Side-chain edits in a minibinder against tubulin-specific chaperone A

The target was a Lactococcus protein annotated as tubulin-specific chaperone A, possibly a single domain of it. The site lay along two helical stretches, where hydrophobic side chains sat among charged and polar ones.

Target sequence: MADKLRQRALLEENYYDDKRKYQRQKEAILEKENAFKRERSRLMENVYSLIPQSSHELQVLDDKMYQLNEAFLSETKRATRLLEDEVRALNSSFNTALNNLK

Starting binder, 64 residues: MTKSELVLLIVRDAKKLRKKPIKNSKAWNVLNDLVDMALGTVKEEDEEEYKKVKKEAEKILESN

The two are predicted to dock like this:
Amino acid sequence: MADKLRQRALLEENYYDDKRKYQRQKEAILEKENAFKRERSRLMENVYSLIPQSSHELQVLDDKMYQLNEAFLSETKRATRLLEDEVRALNSSFNTALNNLK
Amino acid sequence: MTKSELVLLIVRDAKKLRKKPIKNSKAWNVLNDLVDMALGTVKEEDEEEYKKVKKEAEKILESN
Repeated sequence: MADKLRQRALLEENYYDDKRKYQRQKEAILEKENAFKRERSRLMENVYSLIPQSSHELQVLDDKMYQLNEAFLSETKRATRLLEDEVRALNSSFNTALNNLK
Repeated sequence: MTKSELVLLIVRDAKKLRKKPIKNSKAWNVLNDLVDMALGTVKEEDEEEYKKVKKEAEKILESN
């Protein structure tokens, strides 16, 4: 009786510790995305101030900035999906472990 | 601020973006293309100044 209560408490503690680790990783991904957006805006502002107001150079710049945004956001979206997969696996393992305690 | 000074500021900004954990080679290629566009604005006005600014930009990009 008391041993199963201790085993359950340990499983729950480990589970919530791992959940907190994943939450911190999610927050780190969001901070990297926000930092990228701020630095991209500063870079864009400076490059636009150099480019003559001809339509061709502005169009090339717009295409390059779109490509940069796509490349970075694709990376963070993939990292977020991988993290979500790990959380789902954690939840499944936790539920299995609880069921085995009966 | 001179045009050459602004170009070198742009090079430093691009380097900061490279230091972020961006592991995508497409992102790095776009940053290099943006640096080349900025250097081109100097070249259009003064070829000798362009050579000096390009050399300084390469030093910035190769440093830690």

The binder's first helix ran along the target from F36 to L50, its second helix lay mainly against target V60 to L68, and the loop between them reached target F36 and F72. All structures and binding outcomes here were computed, and none was measured. Each mutant was built on the best design so far, called the reference, and compared with it. Edits always refer to binder residues.

K20→L was worth a look, because it greatly improved predicted binding. Late in the first helix, the lysine had formed a salt bridge with target E39. Leucine gave that up and settled against target A35 and F36, which suggests that covering this nonpolar patch was worth more than the charge pair. This mutant became the reference.

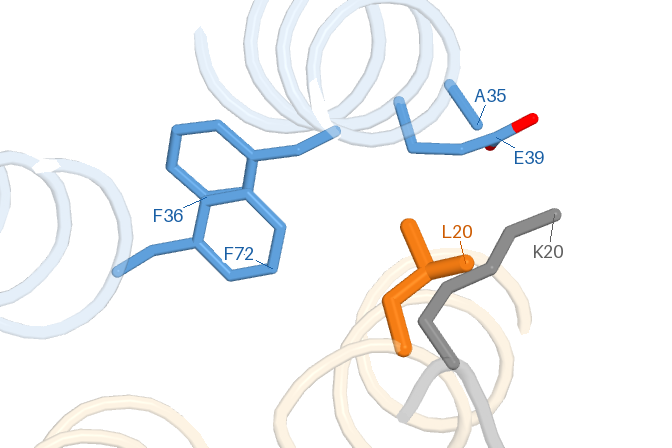
K20→L with target A35, F36, E39 and F72; close-ups show the old side chain in gray, the new one in orange and target residues in blue. These views use one predicted model apiece and draw its polar contacts as dashes; a bond that most other predictions lack is treated as absent in the text.

For A14→I, the computed verdict was neutral. The first-helix alanine had made no lasting contact with the target, whereas the larger isoleucine reached target L43. In the loop, a hydrogen bond to target E75 appeared and one to target A71 disappeared. The added hydrophobic contact brought no net benefit, and the reference stayed.

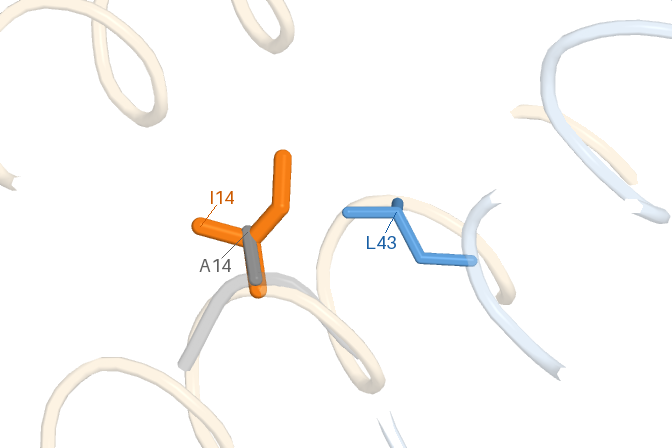
A14→I beside target L43.

The modelled outcome of D33→H was a complex about as stable as before. On the second helix, aspartate had formed a salt bridge with target K64. Histidine instead made a hydrogen bond to target E57 and rested on target L61, apparently an even exchange. The edit was not kept.

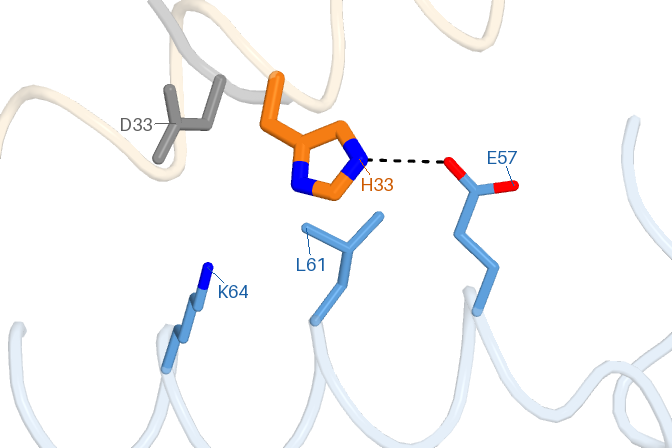
D33→H with target E57, L61 and K64.

V30→E was expected to weaken binding. This second-helix valine had sat against target K64 and L68. Glutamate still touched target L68, reached Q67 and paired its charge with K64. Stripping water from a carboxylate beside a leucine may have cost more than the salt bridge returned, and valine stayed.

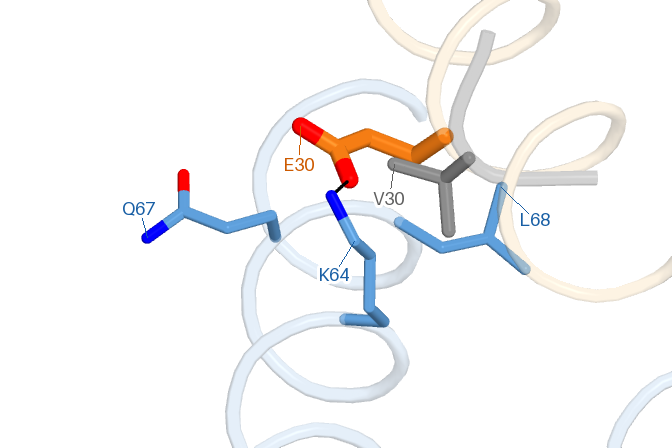
V30→E with target K64, Q67 and L68.

D13→E was predicted to be strongly unfavorable. The first-helix aspartate had lain against target R42 and L43 and hydrogen-bonded to N46, close to the like charge of target E39. Glutamate adds only a methylene group, but this mutant could not be placed reliably on the target, so its contacts could not explain the loss. It was set aside.

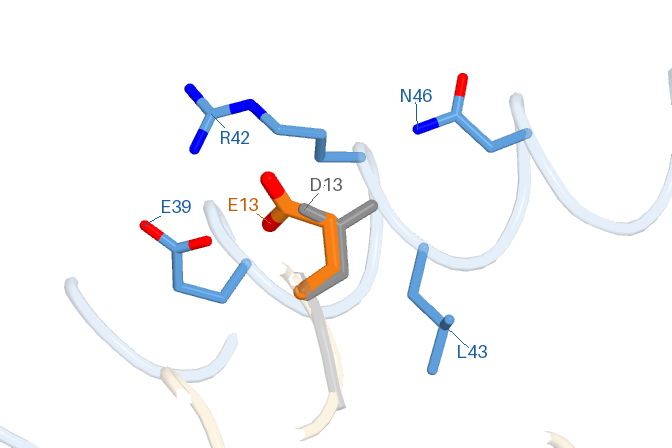
D13→E, overlaid on the reference's pose, with target E39, R42, L43 and N46.

If tested, P21→S was expected to come out ahead of the reference. The loop proline had held no steady contact, and serine only grazed target F72 and E75. Nearby, binder S25 gained a hydrogen bond to target E75, while binder L20 and K26 reached target K32 and A71, respectively, although binder N24 lost its hydrogen bond to target A71. Removing proline's backbone constraint perhaps let the loop settle better. This mutant became the reference.

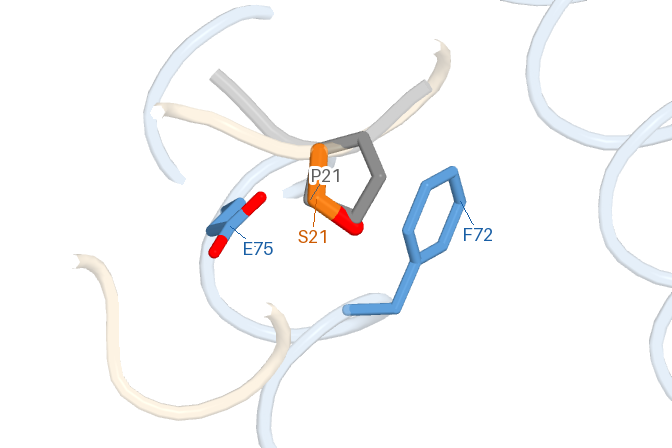
P21→S near target F72 and E75.

L17→F merited a look, because it impaired predicted binding. From the first helix, leucine had nestled among target F36, E39, R40 and L43. Phenylalanine kept those neighbors and extended to target M65 and L68, but other contacts slipped, including binder L20 with target K32. The rigid ring may have been too bulky to fit without disturbing its surroundings, and it was dropped.

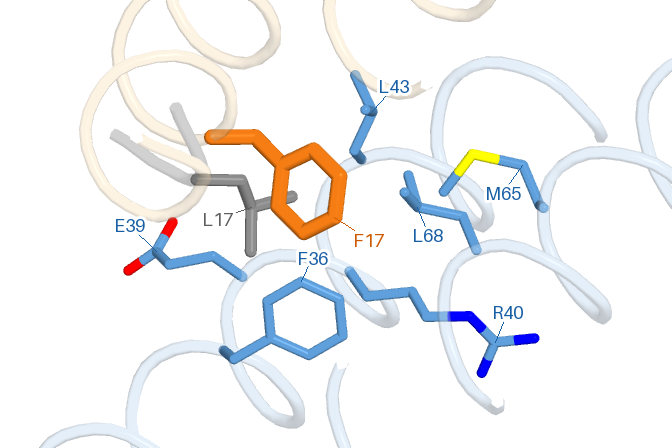
L17→F among target F36, E39, R40, L43, M65 and L68.

The computed verdict on L17→Y was a loss. Tyrosine reached target M65 but let go of E39, and binder D13 and K16 no longer rested on target R42 and E39, respectively. With both aromatic replacements behind, the likeliest reading was that this space suited leucine's smaller, branched shape. Leucine remained.

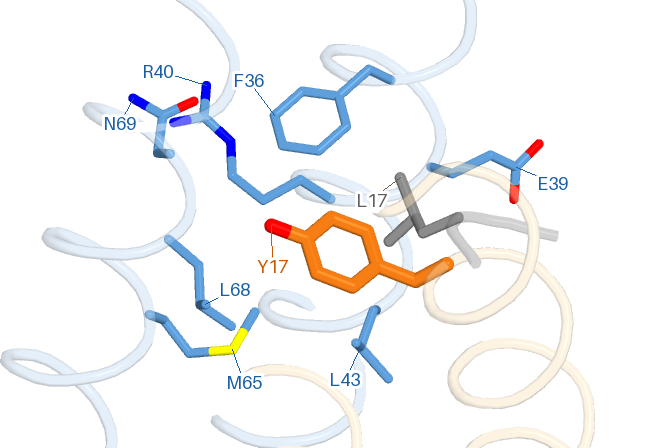
L17→Y among target F36, E39, R40, L43, M65, L68 and N69.

The predicted outcome of V30→R was a less stable complex. Arginine stayed against target L68 and hydrogen-bonded to Q67, but left target K64, and binder D33 lost its salt bridge to that lysine. Longer side chains of either charge had now fared worse here, suggesting a preference for something compact and nonpolar. Valine was retained.

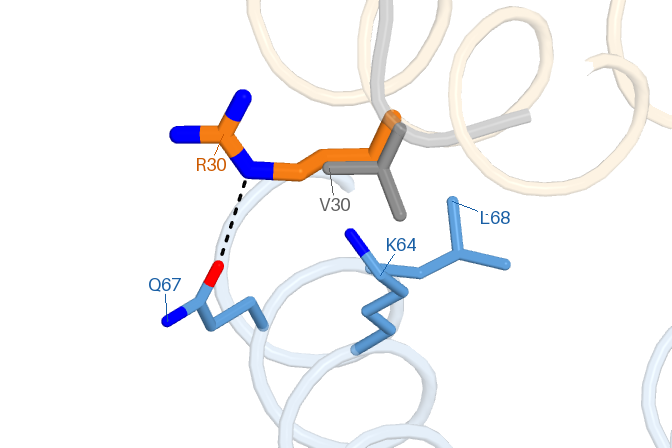
V30→R with target K64, Q67 and L68.

K26→V was expected to leave binding as it was. Early in the second helix, lysine and valine both leaned on target A71. An alanine offers only a methyl group, which lysine's hydrocarbon stem could presumably cover as well as valine did. The reference did not change.

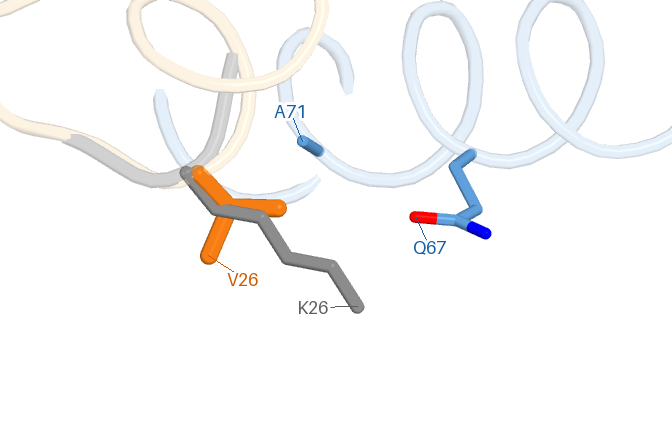
K26→V with target Q67 and A71.

L6→Q had no appreciable effect on predicted binding. Near the start of the first helix, leucine had touched target N46, S49 and L50, while the more polar glutamine kept only L50. The lost contacts therefore seemed to contribute little. The edit was not carried forward.

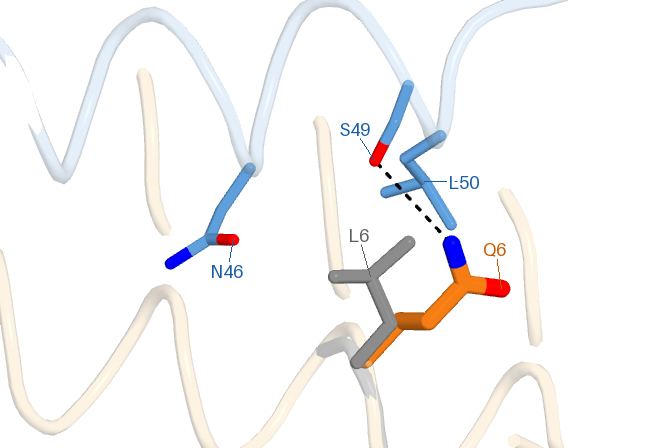
L6→Q with target N46, S49 and L50.

If tested, D13→E/D33→Y was expected to come out level with the reference. Binder E13 kept the hydrogen bond to target N46 and formed a salt bridge with target R42. Binder Y33 gave up the salt bridge to target K64 and spread its ring over target V60, L61 and K64. D13→E alone had fared far worse, but on a reference that still had P21, so the difference could not be assigned to tyrosine. Neither edit was kept.

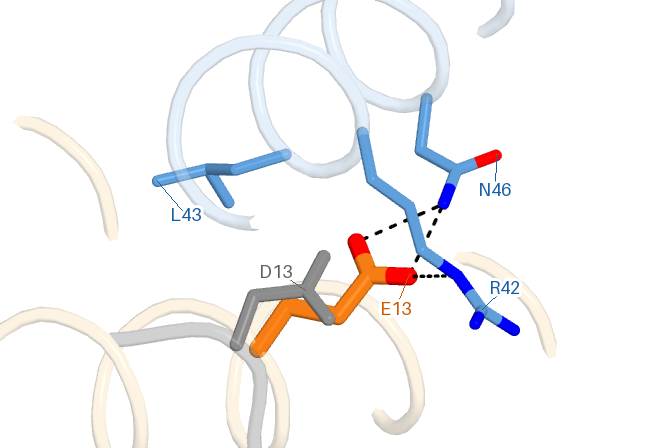
D13→E in the double mutant, with target R42, L43 and N46.

D33→E was worth a look, because it did not move predicted binding. The longer acid preserved both the packing and the salt bridge with target K64. Together with the histidine mutant, this suggested a tolerant position with several ways of meeting the target. Aspartate stayed.

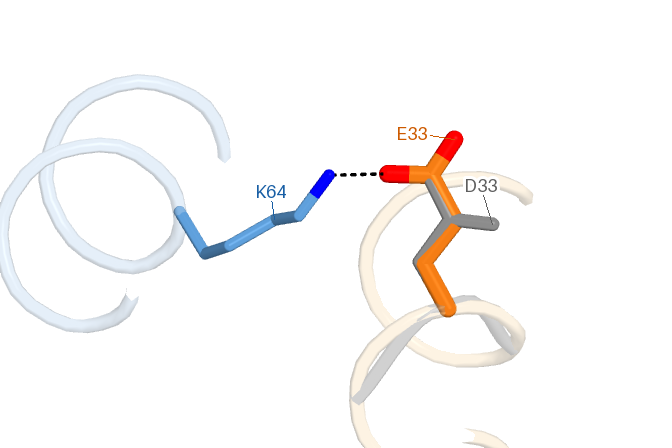
D33→E beside target K64.

For S21→K, the computed verdict was a loss. Where serine had brushed target F72 and E75, lysine made only glancing contact with target K32. Binder S25 lost its hydrogen bond to target E75, and binder K26 left target A71, undoing contacts that had arrived with serine. A long positive side chain near another lysine may have shifted the loop. The edit was dropped.

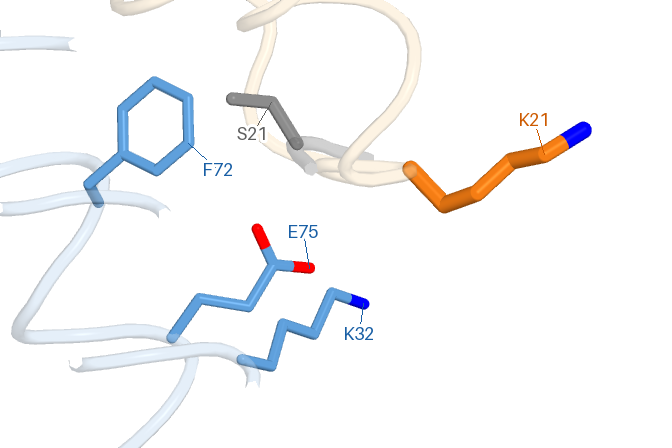
S21→K with target K32, F72 and E75.

The modelled outcome of A14→I/S21→V was a more stable complex. Isoleucine rested against target L43, which alanine had scarcely reached. Valine, like serine, only skimmed target F72 and E75, but it also approached F36. Extra nonpolar surface near these hydrophobic residues plausibly helped. A14→I had been neutral on an earlier reference and S21→V was never tried alone, so neither could take sole credit. Both entered the reference.

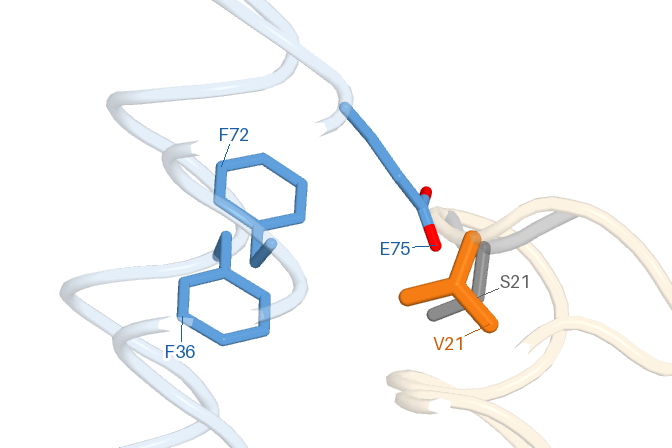
S21→V in the double mutant, with target F36, F72 and E75.

L20→F was expected to weaken binding. Phenylalanine kept leucine's contacts with target K32, A35 and F36 and added E39 and F72. However, binder I22 and S25 lost contacts with target E75, and binder K26 came away from target A71. The ring seemed to gain its reach at the expense of the neighboring loop, and leucine stayed.

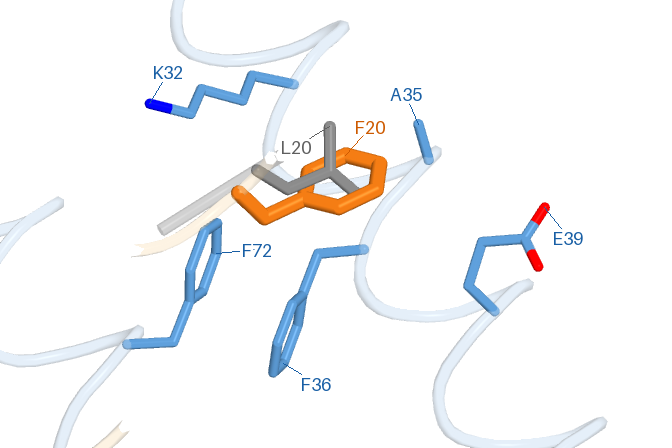
L20→F with target K32, A35, F36, E39 and F72.

The best design overall carried A14→I/K20→L/P21→V relative to the start. Its predicted binding was far better, and its interface was modelled with confidence.

Final binder: MTKSELVLLIVRDIKKLRKLVIKNSKAWNVLNDLVDMALGTVKEEDEEEYKKVKKEAEKILESN

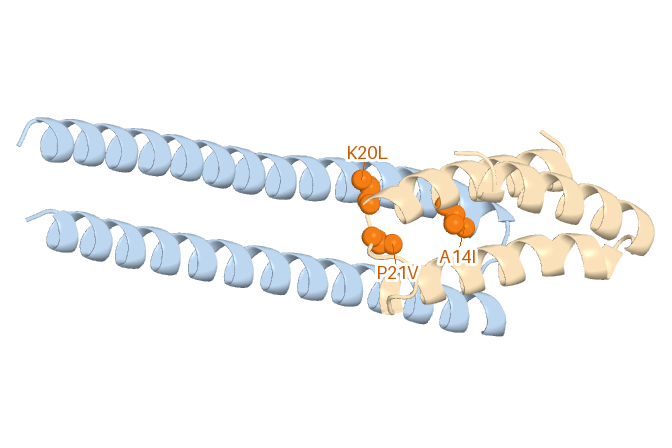
The final complex, with the target in pale blue, the binder in pale orange and side chains that differ from the start as orange spheres.

The predictions favored a binder that met this target's hydrophobic surface with aliphatic side chains of moderate size: L20 on target A35 and F36, L17 between target F36 and L43, and V30 against target K64 and L68. Binder I14 and V21 helped as a pair, and position 21 did better with a small uncharged residue than with proline or lysine. Binder V7, I10, L31 and M37 supplied further hydrophobic contacts, though they were never varied. Among polar positions, binder D13, hydrogen-bonded to target N46, was a safer choice than glutamate, while binder positions 6, 26 and 33 tolerated the replacements tried.

The predictions argued against aromatic rings at binder positions 17 and 20, lysine at 20 or 21, and a long side chain of either charge at 30. Added contacts and salt bridges were not enough by themselves, and the favored side chains appeared to be those that covered nonpolar patches while leaving the binder's loop settled beside target E75.